# Single substitutions in a minibinder against ribosomal protein uS2

The target is uS2 from Fibrobacterota, a protein of the small ribosomal subunit. The site spans helices, strands and loops, mostly near the start of the chain, and mixes nonpolar side chains with polar and charged ones.

Target sequence: MSSLTLKELLEAGTHFGHQTQRWNPKMKKFILCPKNGIHIIDLNKTITGLDVFLEKAKEVTAQGGKVLFVGTKKQIRSYLAEAAENCGMPYVTNRWLGGMLTNFKTIKKSIDKIADIEKMEADGTFEKLTKKESILLEKEKEKMLANLGGIREMTKPADMLFVIDTNKEDIAIAEARRLRIPVAGIVDTNSDPDPIDYPIPGNDDAIKSVKVIVDKISSEIKKSTEAIRIKQQKEGKEPAKPAASPSADATPKRRVVKKKPVESDA

The starting design is a 77-residue minibinder with four helices.

Starting sequence: DEKLEKLKKEVKEFAEENGFSEEFVEWFREELKKRGFKIYKNPDGSTVLALFHGLAVLAKYPEVKEEFLEEFKKSKQ

This is the structural model for those sequences.
Amino acid sequence: MSSLTLKELLEAGTHFGHQTQRWNPKMKKFILCPKNGIHIIDLNKTITGLDVFLEKAKEVTAQGGKVLFVGTKKQIRSYLAEAAENCGMPYVTNRWLGGMLTNFKTIKKSIDKIADIEKMEADGTFEKLTKKESILLEKEKEKMLANLGGIREMTKPADMLFVIDTNKEDIAIAEARRLRIPVAGIVDTNSDPDPIDYPIPGNDDAIKSVKVIVDKISSEIKKSTEAIRIKQQKEGKEPAKPAASPSADATPKRRVVKKKPVESDA
Amino acid sequence: DEKLEKLKKEVKEFAEENGFSEEFVEWFREELKKRGFKIYKNPDGSTVLALFHGLAVLAKYPEVKEEFLEEFKKSKQ
Repeated sequence: MSSLTLKELLEAGTHFGHQTQRWNPKMKKFILCPKNGIHIIDLNKTITGLDVFLEKAKEVTAQGGKVLFVGTKKQIRSYLAEAAENCGMPYVTNRWLGGMLTNFKTIKKSIDKIADIEKMEADGTFEKLTKKESILLEKEKEKMLANLGGIREMTKPADMLFVIDTNKEDIAIAEARRLRIPVAGIVDTNSDPDPIDYPIPGNDDAIKSVKVIVDKISSEIKKSTEAIRIKQQKEGKEPAKPAASPSADATPKRRVVKKKPVESDA
Repeated sequence: DEKLEKLKKEVKEFAEENGFSEEFVEWFREELKKRGFKIYKNPDGSTVLALFHGLAVLAKYPEVKEEFLEEFKKSKQ
């Protein structure tokens, strides 16, 4: 039933907190004990926090909502983006731009401009521009894609956030809270858990720890959204209205999605 | 270095207090090392701090301890 085991979390180093003098006392409930001046994170609390978050995330995605993955640490950017893409969720991994949630109208205009530039590229409009003008538009598009590519498909602010480093992403968290968007995140022993609705205590400095947690989240969201899509497909293809009309048939359908191997050997 | 040797002594005492054999402790240290577990707070301590914290977790959670003991037994076959 548990989404991750204590053994998996231990092997990933999830239990390694920060030096005791750097702790936030509000994290006390998530700390197992200090050892040699470093706090050990209670991995049962990690599992509980993860399971509670996943239940909420599945509820959000069942309603067609989006969980926005946020993490701008250099060593996790590519990995976090890939994990979000694998489960069909938006992400911000390059830089959080102020207003990405609280001023989404302006952000949407920038997203729309990316599409406009791409249309100009496709329909030959770039050939009517000077070389300088086309280079400037290409540079603008690149810059916008770097920051906005992960939220390109968003038509409204995300329904939930998942944040890797809650100390680093304080602006994103503040925007979500202002809009009353639920916030989940990995909280280390030096983090303030109060603004985090779904705290997952863990080591946000260990790449293996972050990967273990993020892989599980991505996998479970992917399973949930695929199961819901299949169920909706069956309901849409099954006999029509609940009226007393004769059932025509149950149309067999093949929605075989070729999957990449999801497992890689260590 | 005296700080590293003090830490090694503390690990040995903790292991003895909690019933971890020396053979198991060495095996477990090698397992953590194989998995690339790094010590972020004490780089000069190699894997010794990771071992200490790992043993503390095993001492607290008997079910996880038994899983690692089972792996240890298999590694001797």

In the starting model, binder helix 3 lies across target Leu10, His15, Phe16, Leu32, Lys35, Asn36, Ile38 and Ile40. Helix 4 meets the target helix carrying Leu6, Lys7 and Glu11, and helix 1 reaches target Lys35 and Asn36. Helix 2 and the loop after it also touch the target.

All structures and binding changes here come from a model's prediction of each complex and are not measured. Each mutant makes one substitution in the best design so far and is compared with that design.

1. H53S, in binder helix 3, comes out behind the starting design in the prediction. His53 rests against target Phe16, Ile38 and Ile40 and hydrogen bonds to the backbone of target Lys35. With serine, the binder cannot be placed reliably, so its new contacts are unknown. A small polar side chain probably covers this nonpolar patch poorly. The starting design stays.

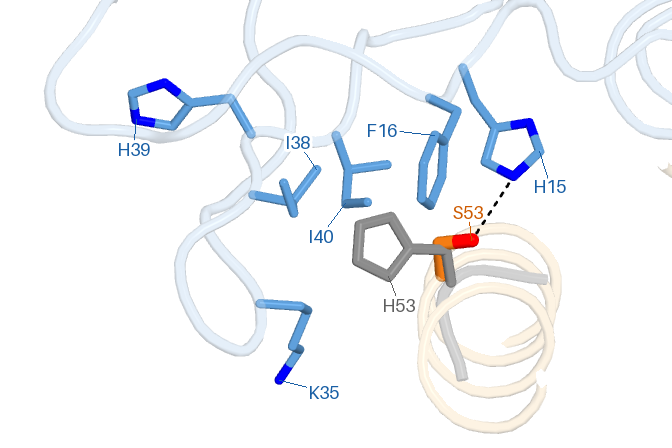
H53S is shown with the old side chain in gray, the new one in orange and target residues, including Phe16, Lys35, Ile38 and Ile40, in blue. In every panel, a dashed line is a polar contact in that particular model; the description keeps to bonds found in a majority of the models.

2. With H53L, at the same position, computed binding goes up. Leu53 lies against target Phe16, Lys35 and Ile40 and gives up the histidine's hydrogen bond to the Lys35 backbone. A fully nonpolar side chain appears to suit these surroundings well enough to outweigh that loss. H53L is carried forward.

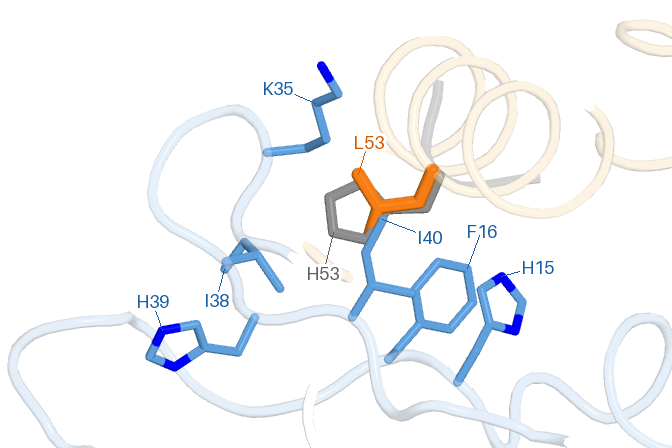
H53L is shown with nearby target residues, including Phe16, Lys35, Ile38 and Ile40.

3. F14W, in helix 1, leaves computed binding about the same. Both Phe14 and Trp14 lean on target Lys35, whose long hydrocarbon stem can support an aromatic ring. The larger ring finds no new partner, and binder Val64 loses its contact with target Lys7. Phe14 is retained.

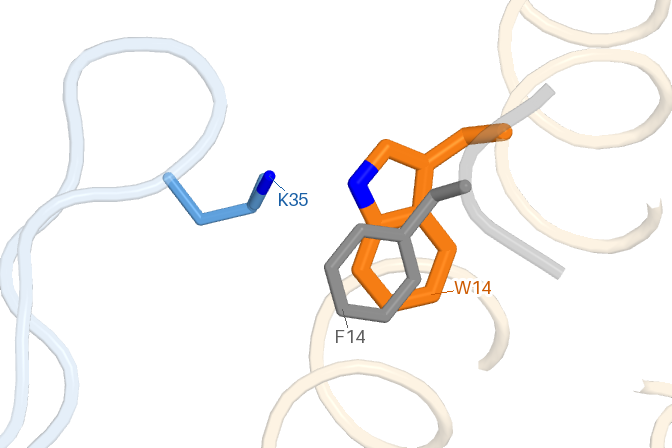
F14W is shown beside target Lys35.

4. L53Y falls far behind the best design so far in the prediction. Leucine fits against target Phe16, Lys35 and Ile40, whereas the tyrosine mutant has no dependable docked arrangement. Its long, rigid ring and polar hydroxyl may be hard to accommodate in a space that accepts histidine or leucine. Leu53 stays.

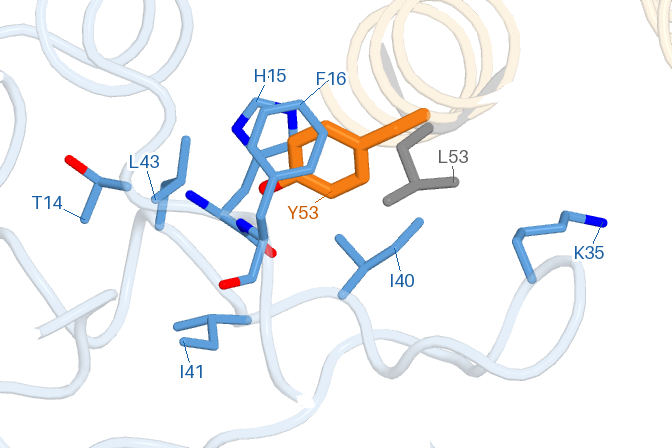
L53Y is laid onto the earlier design's pose, with target residues including His15, Phe16, Lys35 and Ile40.

5. Computed binding goes down with L7V, in helix 1. Binder Leu7 contacts target Asn36, which the shorter valine only grazes. Elsewhere, binder Tyr40 gains contact with target Ala206, and binder Lys41 meets target Gly17 and hydrogen bonds to the Phe16 backbone, while binder Ala50 loses Phe16. The new loop contacts seem not to make up for the losses, and Leu7 is kept.

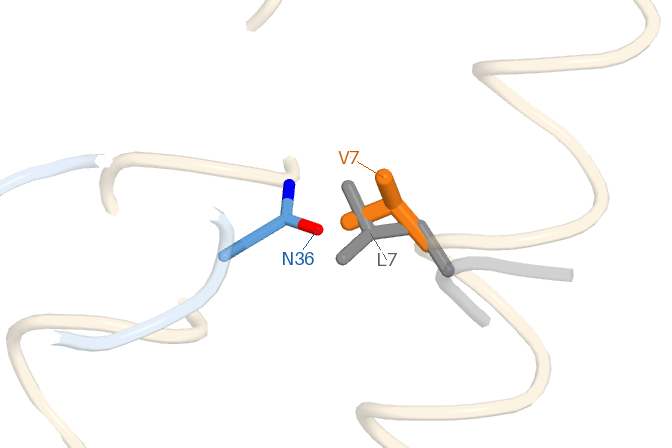
L7V is shown beside target Asn36.

6. F14V also comes out behind in the prediction. Phe14 reaches target Lys35, but Val14 has no stable partner on the target. Other contacts shift: binder Glu10 forms a salt bridge with Lys35, binder Ile39 meets target Ile38, and binder Tyr40 hydrogen bonds to the backbone of target Asn36. Binder Lys60 and Tyr61 both lose target Leu32, and Tyr61 loses its hydrogen bond to target Asp42. Since tryptophan is tolerated, position 14 seems to need a large side chain, perhaps an aromatic one. Phe14 stays.

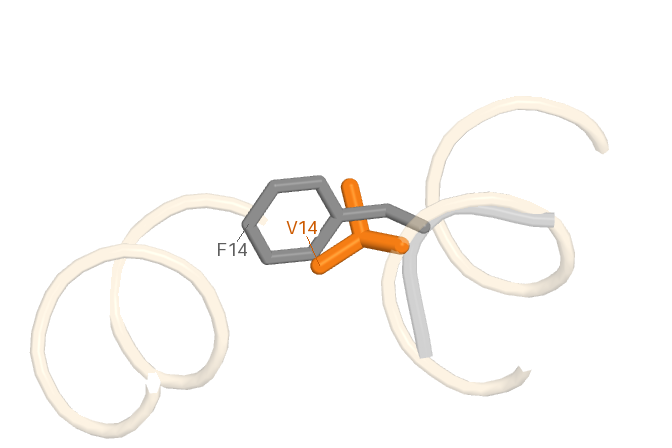
F14V is shown with the old binder laid onto the new pose and no target residue close enough to draw.

7. E67Y, in helix 4, sends computed binding sharply down. Glu67 lies against target Lys7, and with tyrosine the binder's position on the target becomes uncertain. Removing a negative charge near a lysine may contribute, but Glu67 makes no modelled salt bridge, and its contact does not explain so large a drop. The substitution is discarded.

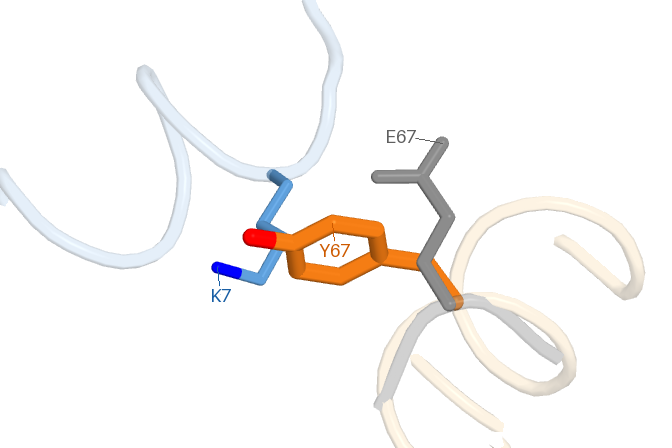
E67Y is laid onto the earlier design's pose beside target Lys7.

8. The prediction puts L53N far behind. Leucine's fit against target Phe16, Lys35 and Ile40 gives way to a complex too uncertain to interpret. Asparagine is close to leucine in size but ends in a polar amide, which suggests that this position needs nonpolar character as well as suitable bulk. Leu53 is again retained.

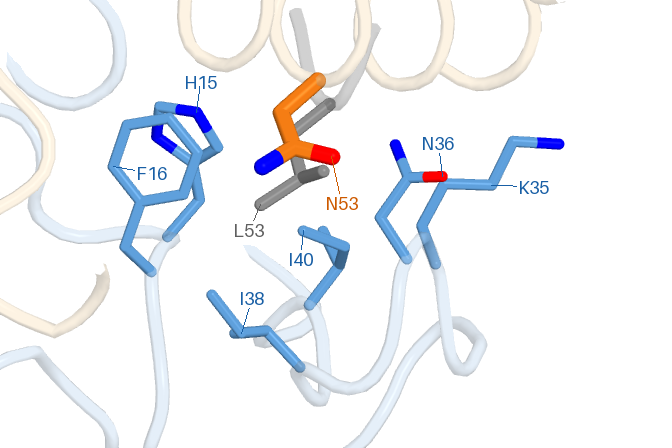
L53N is shown with target residues including Phe16, Lys35, Ile38 and Ile40.

9. F52Y, in helix 3, comes out ahead in the prediction. Tyr52 contacts target Lys35 and Asn36, just as Phe52 does. Its hydroxyl may be more comfortable beside these polar residues, but no new hydrogen bond appears, so the contacts leave the gain unexplained. F52Y is carried forward with H53L.

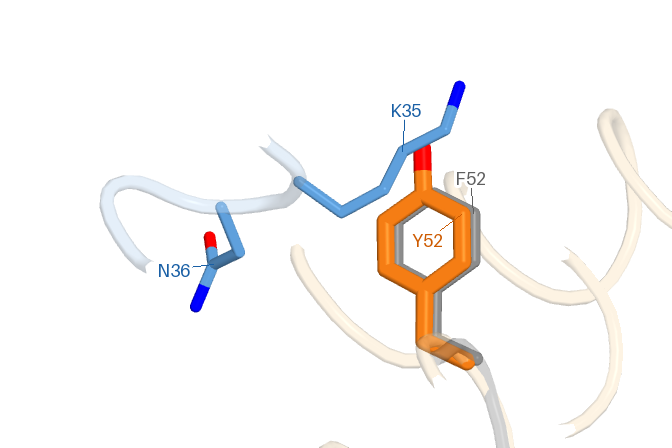
F52Y is shown beside target Lys35 and Asn36.

10. With G54S, also in helix 3, computed binding goes up by a large margin. Gly54 hardly reaches target Leu10 and His15, whereas Ser54 sits against Leu10 and hydrogen bonds to His15. A hydrogen bond between binder Tyr40 and target Asn36 is lost. Serine probably fills a small gap while giving the histidine a neutral polar partner. G54S joins H53L and F52Y in the best design so far.

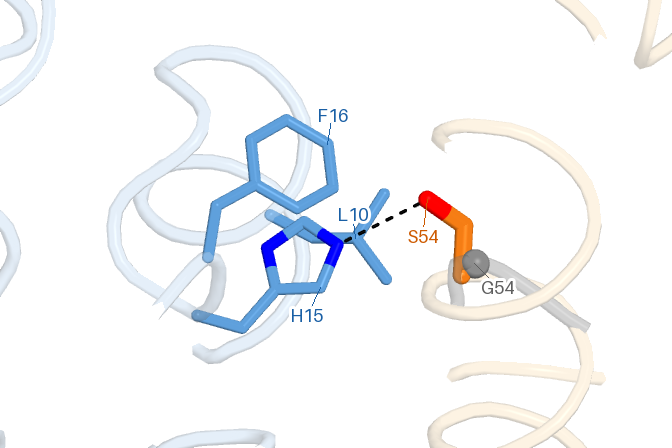
G54S is shown with target Leu10, His15 and Phe16.

11. V64L, in helix 4, comes out about level in the prediction. Either side chain contacts target Leu6 and Lys7, and the mutant adds a hydrogen bond between binder Tyr61 and target Asn44. The position seems to have room for a slightly larger aliphatic residue without benefiting from it. Val64 is kept.

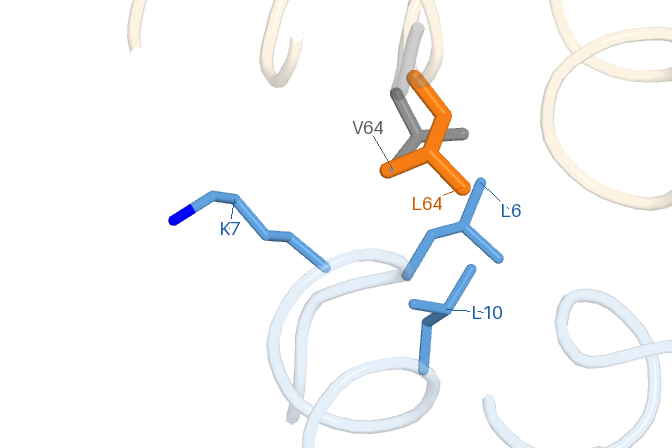
V64L is shown with target Leu6, Lys7 and Leu10.

12. L49S, in helix 3, takes computed binding far down. Leu49 only brushes target Asn36 and Ile38, and Ser49 keeps just a faint contact with Asn36. Binder Thr47 gains a backbone hydrogen bond to Asn36, and binder Val48 meets Ile38. However, binder Leu7, Phe14 and Ile39 lose target Asn36, Lys35 and Phe16, respectively. These scattered changes suggest that Leu49 helps position other parts of the binder despite its light direct contact. It stays in place.

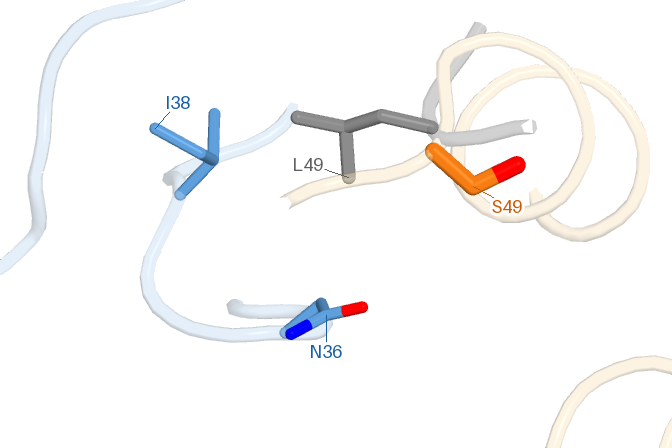
L49S is shown beside target Asn36 and Ile38.

13. S54D lands far behind in the prediction. Asp54 keeps a hydrogen bond to target His15 but loses serine's contact with target Leu10, while binder Phe37 gains contact with target Glu11. The hydrogen bond alone is apparently insufficient. A charged carboxylate is costly to remove from water and probably suits the space beside Leu10 less well than a small hydroxyl. Ser54 is retained.

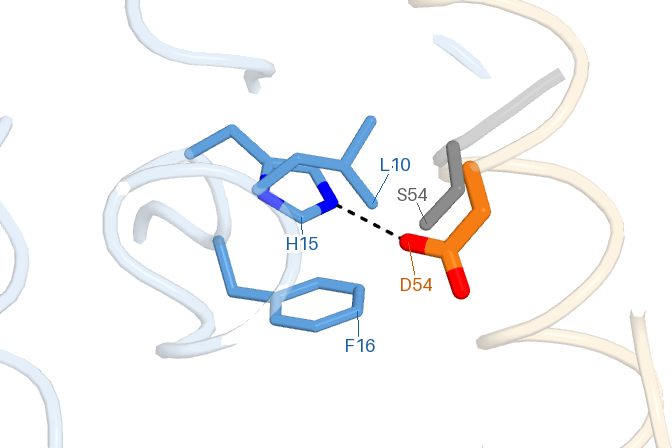
S54D is shown with target Leu10, His15 and Phe16.

14. Computed binding goes down with E67W. Trp67 keeps the glutamate's contact with target Lys7 and also reaches target Thr5, so the contacts do not account for the decline. Both aromatic replacements trail glutamate, consistent with a preference for negative charge near Lys7, although that does not explain why tyrosine fares worse. Glu67 stays.

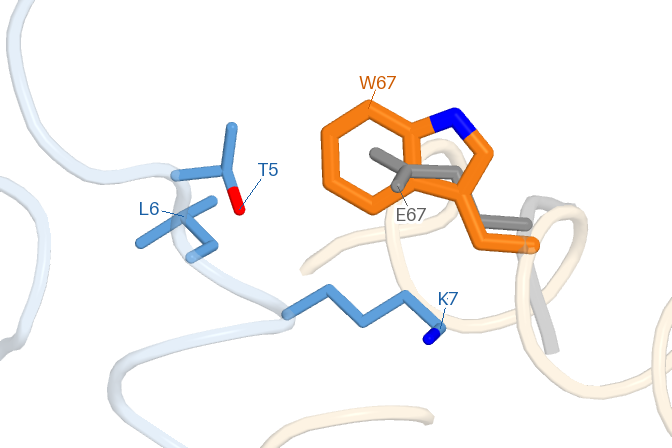
E67W is shown with target Thr5, Leu6 and Lys7.

15. F37E, in the loop after helix 2, comes out far behind in the prediction. Phe37 covers target Ala12, Gly13 and Phe16, while Glu37 makes no lasting contact. Small residues next to an aromatic ring likely offer a surface that suits a flat, nonpolar side chain and gives a carboxylate little to pair with. Phe37 is kept.

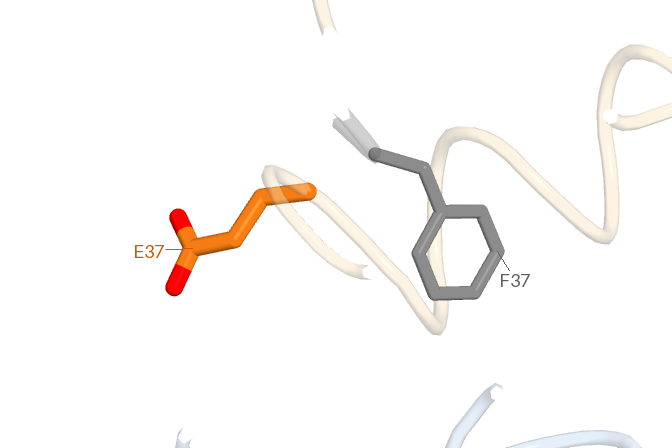
F37E is shown with the old binder laid onto the new pose and no target residue near enough to draw.

The best design overall is mutant 10, which carries F52Y, H53L and G54S. It comes out far ahead of the starting design in the prediction, and its interface is modelled with confidence.

Final sequence: DEKLEKLKKEVKEFAEENGFSEEFVEWFREELKKRGFKIYKNPDGSTVLALYLSLAVLAKYPEVKEEFLEEFKKSKQ

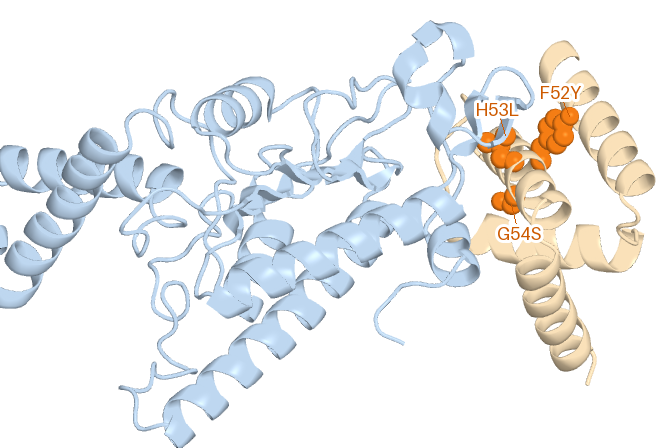
The final complex is shown with the target in pale blue, the binder in pale orange and the side chains changed by F52Y, H53L and G54S as orange spheres.

Against this target, the predictions favor a binder whose helix 3 closely matches the site in size and polarity. Position 53 does best with a medium-sized nonpolar side chain, leucine, against target Phe16, Lys35, Ile38 and Ile40. Position 54 favors a small, neutral serine that both touches target Leu10 and hydrogen bonds to His15. At position 52, tyrosine is preferred to phenylalanine beside target Lys35 and Asn36.

Around this center, the predictions favor an aromatic ring at binder position 37, a large ring at 14, leucines at 7 and 49, and glutamate at 67, while 64 accepts valine or leucine. Binder Arg35, Val57, Tyr61, Phe68 and Glu71 also form part of the modelled interface, though their preferences are untested. The changes to avoid are polar or oversized replacements for Leu53, negative charge at 37 or 54, smaller side chains at 7, 14 or 49, and bulky aromatic residues at 67.